Substitutions in a minibinder against septicolysin

Septicolysin is a bacterial protein, and the sequence used here may represent a single domain of it.

Target sequence: MKLAEALVLRSDMKKQLAQLRNRLKRSAIVQEGDQPPENPEILLREVEELLRQYRQLMVRINRTNLESRLPDGRTLTEALAERDVLDLHHSIISDLAAAASERFDRYGRAEIRRLPTVEAAALYRQLDRIARQRRELDTLIQATNWATDLQE

Starting minibinder, 63 residues: SKEETLRNLAEALKDPEFASLLVAYLHGSGTPEEQASYRAKLDAMVRERFGGISFDEMLDRAQ

This is the structural model for those sequences.
């Protein structure tokens, strides 16, 4: 299967585990004399098998990310880290822009005026550059996920 | 769709000319004039391969 398909399958397995968790919780206790809606022992066996498959899939995905490359020569692991750093950088600059734009009330006496230490227009230009870089990198990552076979 | 766009982009990346232009563009290689040329060539190739949409439209659909 392609790496992109494996990532969808991993997400689907997480959803199935969440559904099984809820089904187990609904069958955890009953009123005396009643039966649970489902047999918890059967559900637990399904959870254990799905967890085994999920663990295997996570290892295969991680190996594939380490050993596969984008067209620019970076591994998928390196590219994913760069995307995460771009998200974090964007968040930090966004928070700075918001903080620098806050208005503070003044008293009619000796209160020291608070002034921004940074130019807002420069921050917004930087945010735009980061967002564009992130968008272009993410597109290349996702295209590479479709071009890459999931390793054993 | 997003998936169809990404699959078509994965096929486009098998073309060495498209891949080389995209890498040169993303790395900021060359002069500003060369960068503009890379972008224009990429846009033309995307329009040909993606049913007439622009490079920016292709990026939007891939999100």
């Amino acid at each position: 299967m392609k790496l992109a398909e494996a990532l969808v399958l991993r997400s689907d397995m997480k959803k199935q585990l969440a559904q099984l968790r809820n089904r187990l919780k609904r069958s955890a206790i009953v009123q005396e004399g009643d039966q649970p809606p489902e047999n918890p022992e059967i559900l637990l066996r399904e959870v254990e098998e799905l967890l085994r498959q999920y663990r295997q899939l996570m290892v295969r995905i991680n190996r594939t990310n380490l050993e596969s490359r984008l067209p620019d020569g970076r591994t998928l692991t390196e590219a994913l880290a760069e995307r995460d750093v771009l998200d974090l950088h964007h968040s930090i600059i966004s928070d700075l822009a918001a903080a620098a734009s806050e208005r503070f009330d003044r008293y009619g006496r000796a209160e020291i005026r608070r002034l921004p230490t940074v130019e807002a227009a420069a921050l917004y230009r930087q945010l735009d550059r980061i967002a564009r870089q992130r968008r272009e990198l993410d597109t290349l990552i996702q295209a590479t996920n479709w071009a890459t076979d999931l390793q054993e | 769709s997003k998936e169809e766009t990404l699959r078509n982009l994965a096929e486009a990346l098998k073309d060495p000319e498209f891949a080389s232009l995209l890498v040169a563009y993303l790395h900021g290689s060359g002069t500003p004039e060369e960068q503009a040329s890379y972008r224009a060539k990429l846009d033309a190739m995307v329009r040909e391969r993606f049913g007439g949409i622009s490079f920016d439209e292709m990026l939007d659909r891939a999100q």

The site lay mainly along a target helix, running from charged R135 and E136, past T139, L140, Q142 and A143, to W146 and A147. A target loop added P71 and D72. The binder faced this surface with helices 1, 2 and 4.

All structures and changes in binding described here came from prediction, and none was measured. Each design made one substitution in the template, meaning the best design up to that point, and was ranked against it.

1. R7Y replaced an arginine in binder helix 1 that lay against target W146. The design ranked worse, and the starting sequence remained the template. The variant could not be placed reliably on the target, so no contacts were available to explain the loss.

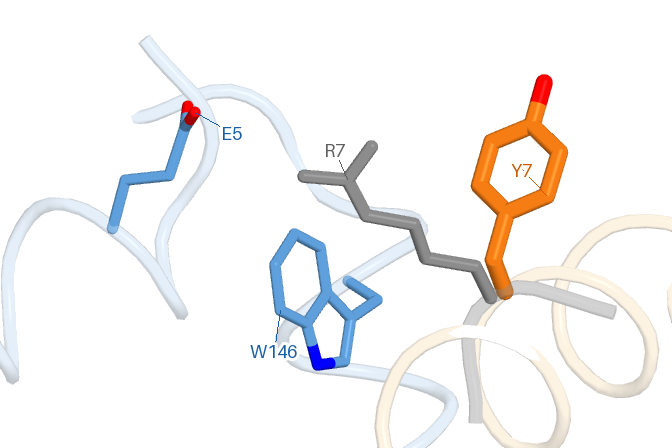
Binder substitution R7Y, with the old side chain in gray, the new one in orange, and target E5 and W146 in blue. Here and below, any dashes link polar atoms that lie close in one sampled model; the text counts only contacts that most of the models share.

2. L6I moved the branch point of a helix 1 side chain that touched target Q142, A143 and W146. Predicted binding was essentially unchanged, and the template kept leucine. Isoleucine held on to Q142 and W146, while binder A10 shifted from target A147 to A143. Target Q142 lost its hydrogen bond with binder K2 but gained one with the backbone of binder A62. These small exchanges may have cancelled out.

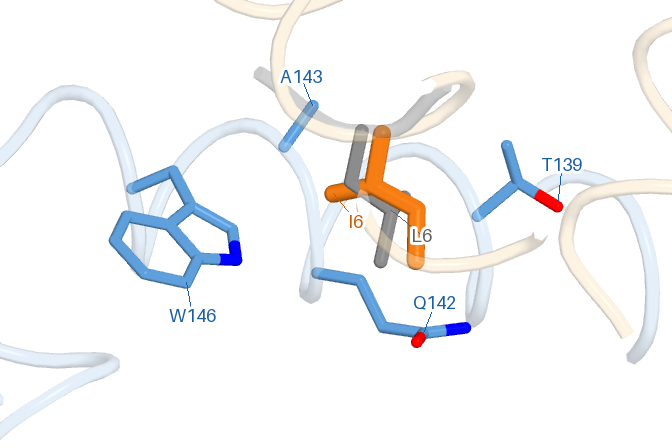
Binder L6I with target T139, Q142, A143 and W146.

3. A10I enlarged a helix 1 alanine that sat against target W146 and A147. A large predicted loss followed, and the substitution was dropped. No dependable model of the complex emerged. One possibility is that a branched side chain did not fit where a methyl group had let the helices lie close.

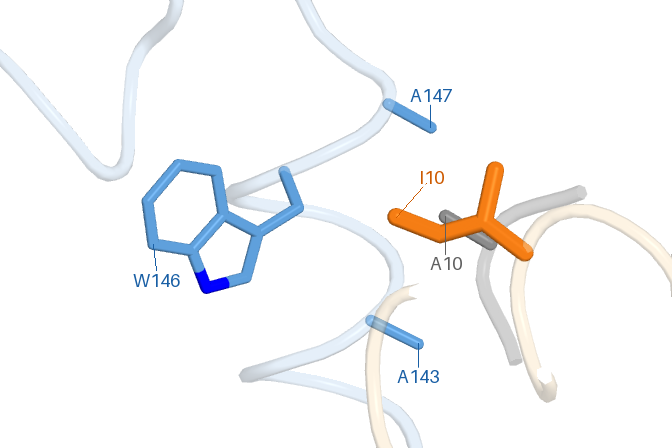
Binder A10I with target A143, W146 and A147.

4. L22Y put tyrosine in place of a helix 2 leucine that only grazed target L140. This design ranked far better and became the template. The ring rested on L140, and the hydroxyl formed a hydrogen bond to the backbone of target E136. Binder Y25 and L26 gained packing against target E136 and L137, respectively, and binder D56 formed a salt bridge with target R135, although binder A10 and L13 eased away from target W146 and P71. Tyrosine probably suited the position because it could both cover a nonpolar surface and reach a polar partner.

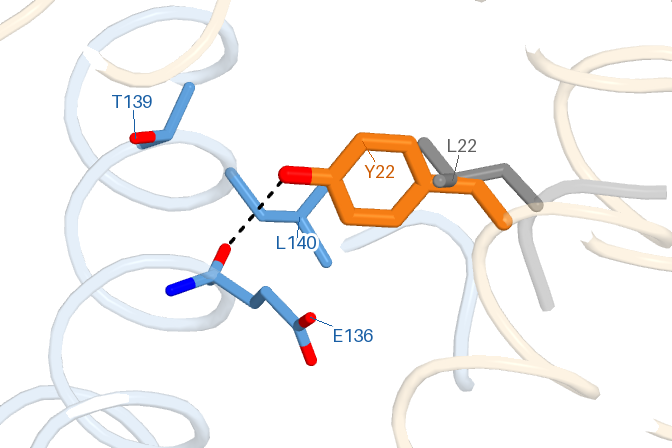
Binder L22Y with target E136, T139 and L140.

5. L59K introduced a positive charge in helix 4, where leucine nestled among target R135, E136 and T139. The result was a predicted loss, so leucine stayed. Lysine made a salt bridge with E136 but gave up the packing. Among other shifts, the hydrogen bond from binder Y22 and the salt bridge from binder D56 disappeared. The new charge pair apparently could not repay those losses, a reminder that the carbon stems of charged residues can be good partners for a nonpolar side chain.

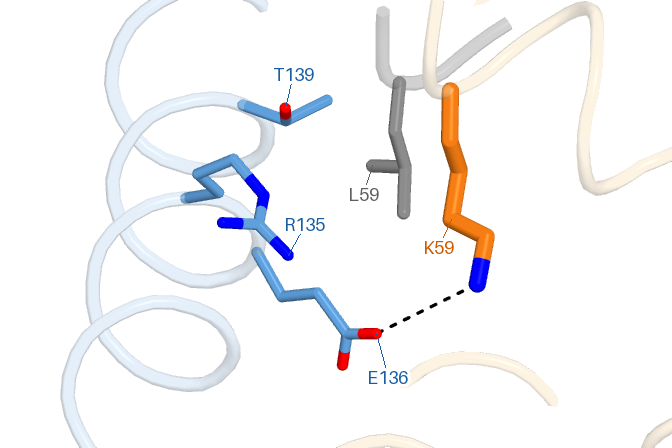
Binder L59K with target R135, E136 and T139.

6. A10I was tried on the template carrying Y22, in which the alanine only brushed target A143, W146 and A147. It ranked worse and was set aside. Isoleucine made fuller contact with these residues, but binder E3 and R7 came away from W146. The extra bulk may have propped the start of helix 1 off the target, which would also fit the earlier loss with this substitution.

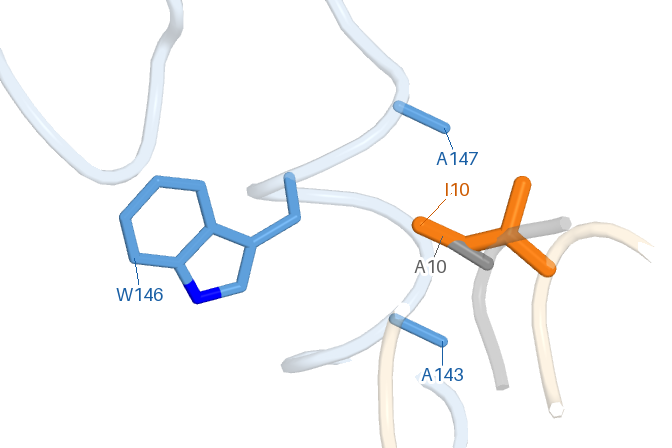
Binder A10I with target A143, W146 and A147.

7. V23Y placed an aromatic ring in helix 2, where valine met P71 and D72 of the target loop. The predicted loss was large, and valine was retained. Tyrosine kept those contacts and also reached target L140, while binder L9 picked up target T139. The contacts did not explain the result, though crowding beside the loop was a possible cause.

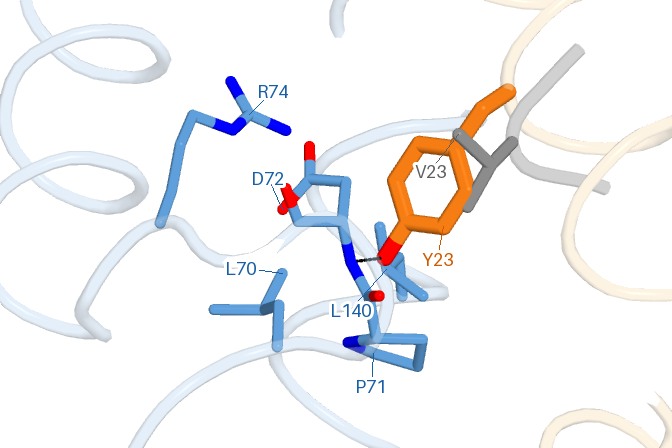
Binder V23Y with target L70, P71, D72, R74 and L140.

8. V23H exchanged the same valine, next to target P71 and D72, for a smaller and more polar ring than tyrosine. It too ranked far worse and was discarded. Histidine touched D72 and hydrogen-bonded to it, leaving P71 to binder A19. Farther away, binder D56 lost its salt bridge with target R135, and binder A62 left target T139. Taken together, the two rings suggested that this position needed a compact side chain.

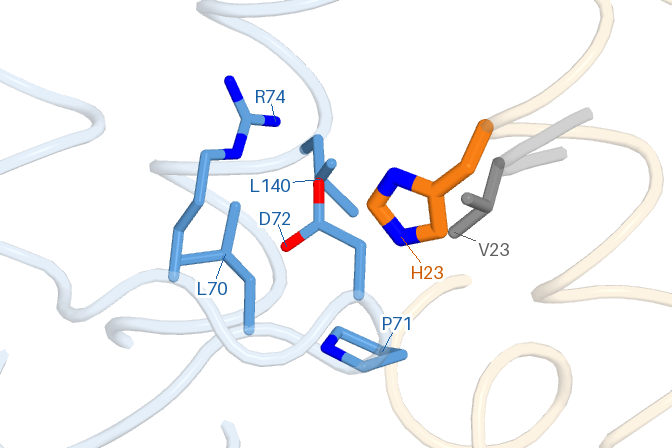
Binder V23H with target L70, P71, D72, R74 and L140.

9. L13Y changed a helix 1 leucine that rested on target L140. The design ranked far worse, leaving the template as it was. Its position on the target was uncertain, so any reason is tentative, but a long ring with a polar tip may have fitted poorly where the leucines had met.

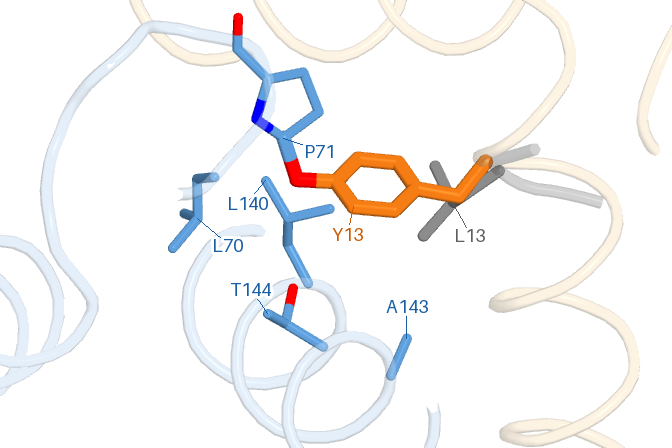
Binder L13Y with target L70, P71, L140, A143 and T144.

10. H27R replaced a helix 2 histidine that lay against target D72 and hydrogen-bonded to it. This brought a predicted loss, and histidine was kept. Arginine formed a salt bridge with D72 and a hydrogen bond to its backbone, but it also came close to target R74. Repulsion between the positive charges may have outweighed the attraction to the aspartate.

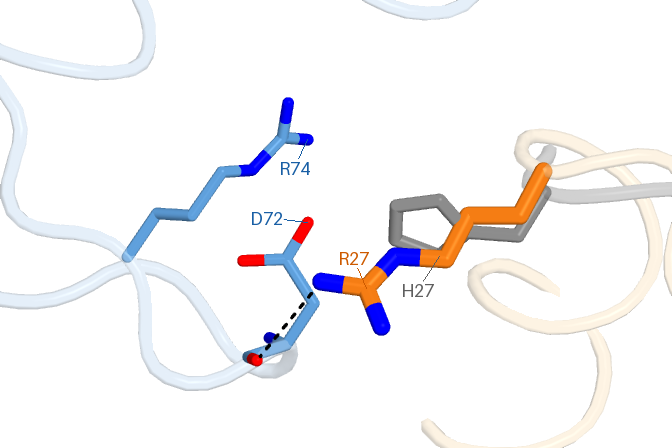
Binder H27R with target D72 and R74.

11. G28E added an acidic side chain in the loop after binder helix 2, where glycine had no lasting contact with the target. It gave a predicted gain and joined L22Y in the template. Glutamate formed a salt bridge with target R129, and the other contacts were unchanged. The benefit probably came from extending the edge of the interface without giving up any packing.

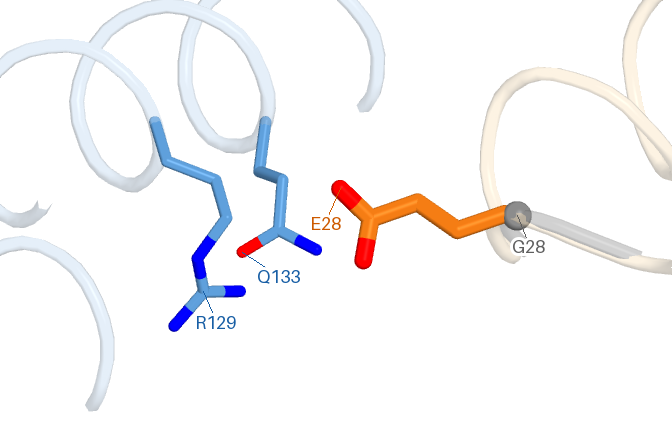
Binder G28E with target R129 and Q133.

12. R7M removed the charge from the helix 1 residue lying on target W146. The design ranked about level with the template, which kept arginine. Methionine lay on W146 as well, suggesting that a long, flexible chain mattered more than charge here. That reading also fitted the loss with the more rigid tyrosine.

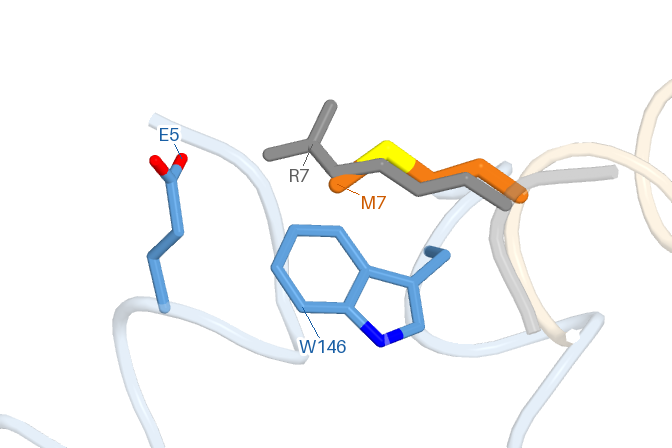
Binder R7M with target E5 and W146.

13. Y25V shortened a helix 2 residue whose ring leaned on target E136. The design ranked better and was adopted as the template. Valine itself hardly reached E136, but binder R39 in helix 3 now formed a salt bridge with that glutamate, and binder F55 in helix 4 settled against it. Removing the ring probably made room for these neighbors, so the predicted gain appeared to be indirect.

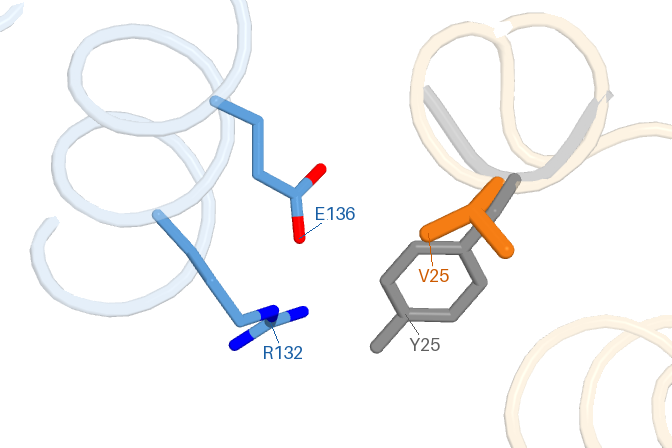
Binder Y25V with target R132 and E136.

14. L59P put proline into helix 4 in place of the leucine contacting target R135, E136 and T139. A large predicted loss ruled it out. Proline made no consistent contact, binder F55 moved from target E136 to T139, and binder K2 lost its hydrogen bond to target Q142. Binder D60 switched from target R135 to R134 and approached the like charge of target D138. Proline lacks the backbone hydrogen that helices rely on, so it may have distorted helix 4 as well as removing the packing that lysine had also lost.

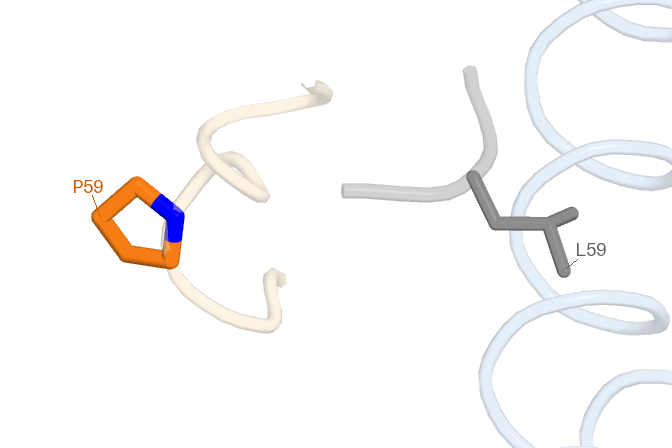
Binder L59P, with the old binder laid onto the new pose and no target residue near enough to be drawn.

15. L9R swapped a helix 1 leucine touching target A143 for a long, charged residue. It ranked far worse and was not carried forward. The prediction gave no trustworthy arrangement of the two proteins. A plausible cause was the cost of burying a charge against a small nonpolar residue.

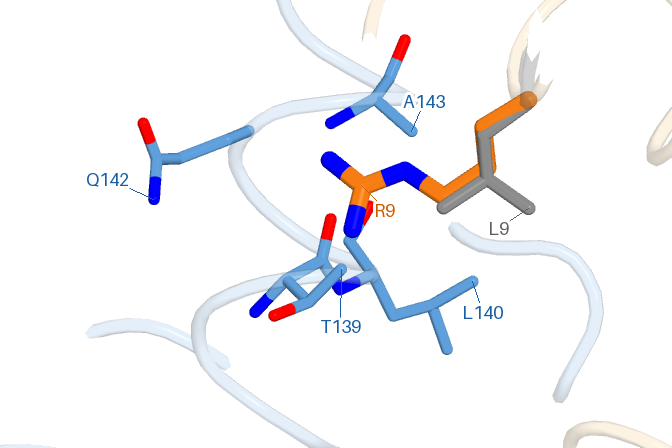
Binder L9R laid onto the earlier design's pose, with target T139, L140, Q142 and A143.

16. L13M replaced the leucine on target L140 with an unbranched residue that was still nonpolar. The predicted loss was large, and the template was unchanged. The binder adopted a different pose, with methionine against target Q142. Along with the tyrosine result, this implied that the shape of leucine helped to seat helix 1 and that hydrophobicity alone was not enough.

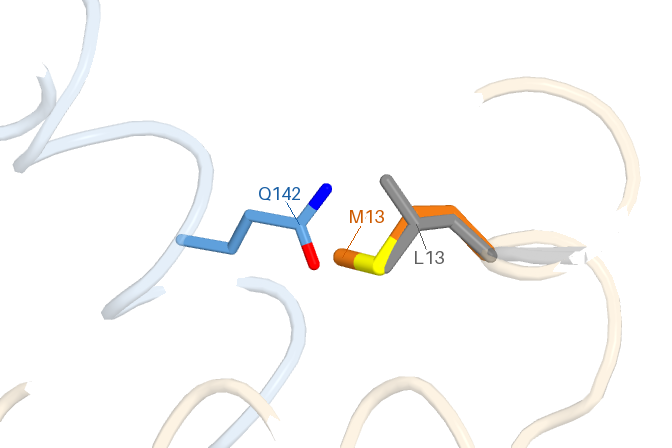
Binder L13M with target Q142, showing the old binder laid onto the new pose.

17. D60Y replaced a helix 4 aspartate that formed a salt bridge with target R135. The ranking hardly moved, and aspartate stayed. Tyrosine found no regular partner on the target, so the lost salt bridge seemed to have contributed little to predicted binding.

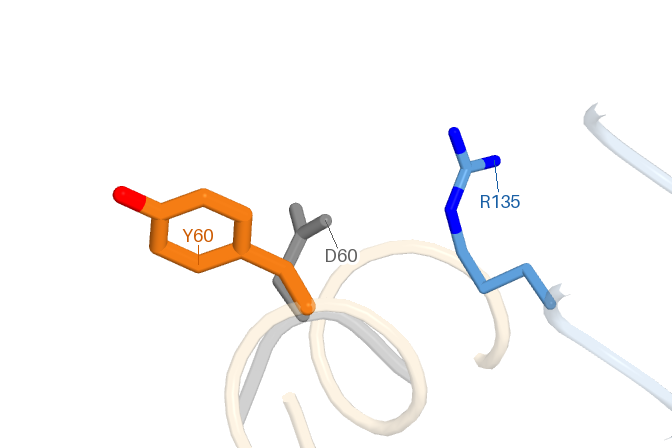
Binder D60Y with target R135.

The best design overall was design 13, which combined L22Y, Y25V and G28E. It ranked far better than the start, and its interface was predicted with confidence.

Final sequence: SKEETLRNLAEALKDPEFASLYVAVLHESGTPEEQASYRAKLDAMVRERFGGISFDEMLDRAQ

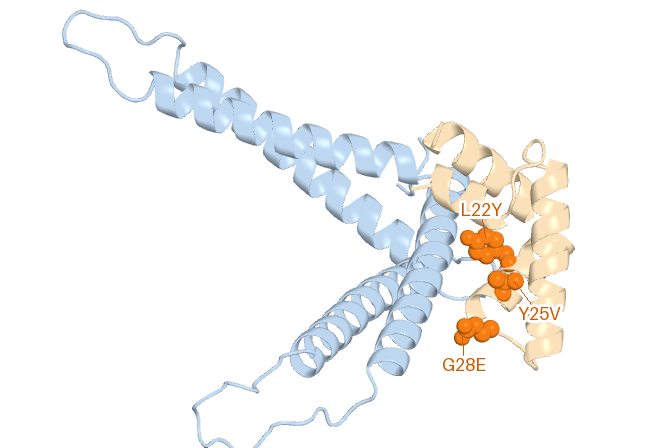
The final complex, with the target in pale blue, the binder in pale orange, and the side chains from L22Y, Y25V and G28E as orange spheres.

Against this target, the predictions favored a closely fitted, mostly nonpolar center. That meant leucine at binder positions 9 and 13 for target A143 and L140, leucine at 59 for the surface formed by target R135, E136 and T139, and tyrosine at 22 to cover L140 and hydrogen-bond to the E136 backbone. Small side chains were preferred nearby: alanine at binder position 10, valine at 23 beside the target loop, and valine at 25, which appeared to let binder R39 and F55 reach target E136.

At the edges, the predictions favored glutamate at binder position 28 for target R129, histidine over arginine at 27 for target D72, and a flexible chain such as arginine or methionine at 7 for target W146. Binder positions 6 and 60 tolerated the one alternative tried at each. The binder changes to avoid were rings at 7, 13 or 23, methionine at 13, added bulk at 10, positive charge at 9, 27 or 59, and proline at 59. A new salt bridge went with a predicted gain at 28, where it cost no packing, and with a predicted loss at 59, where it displaced a well-fitted leucine.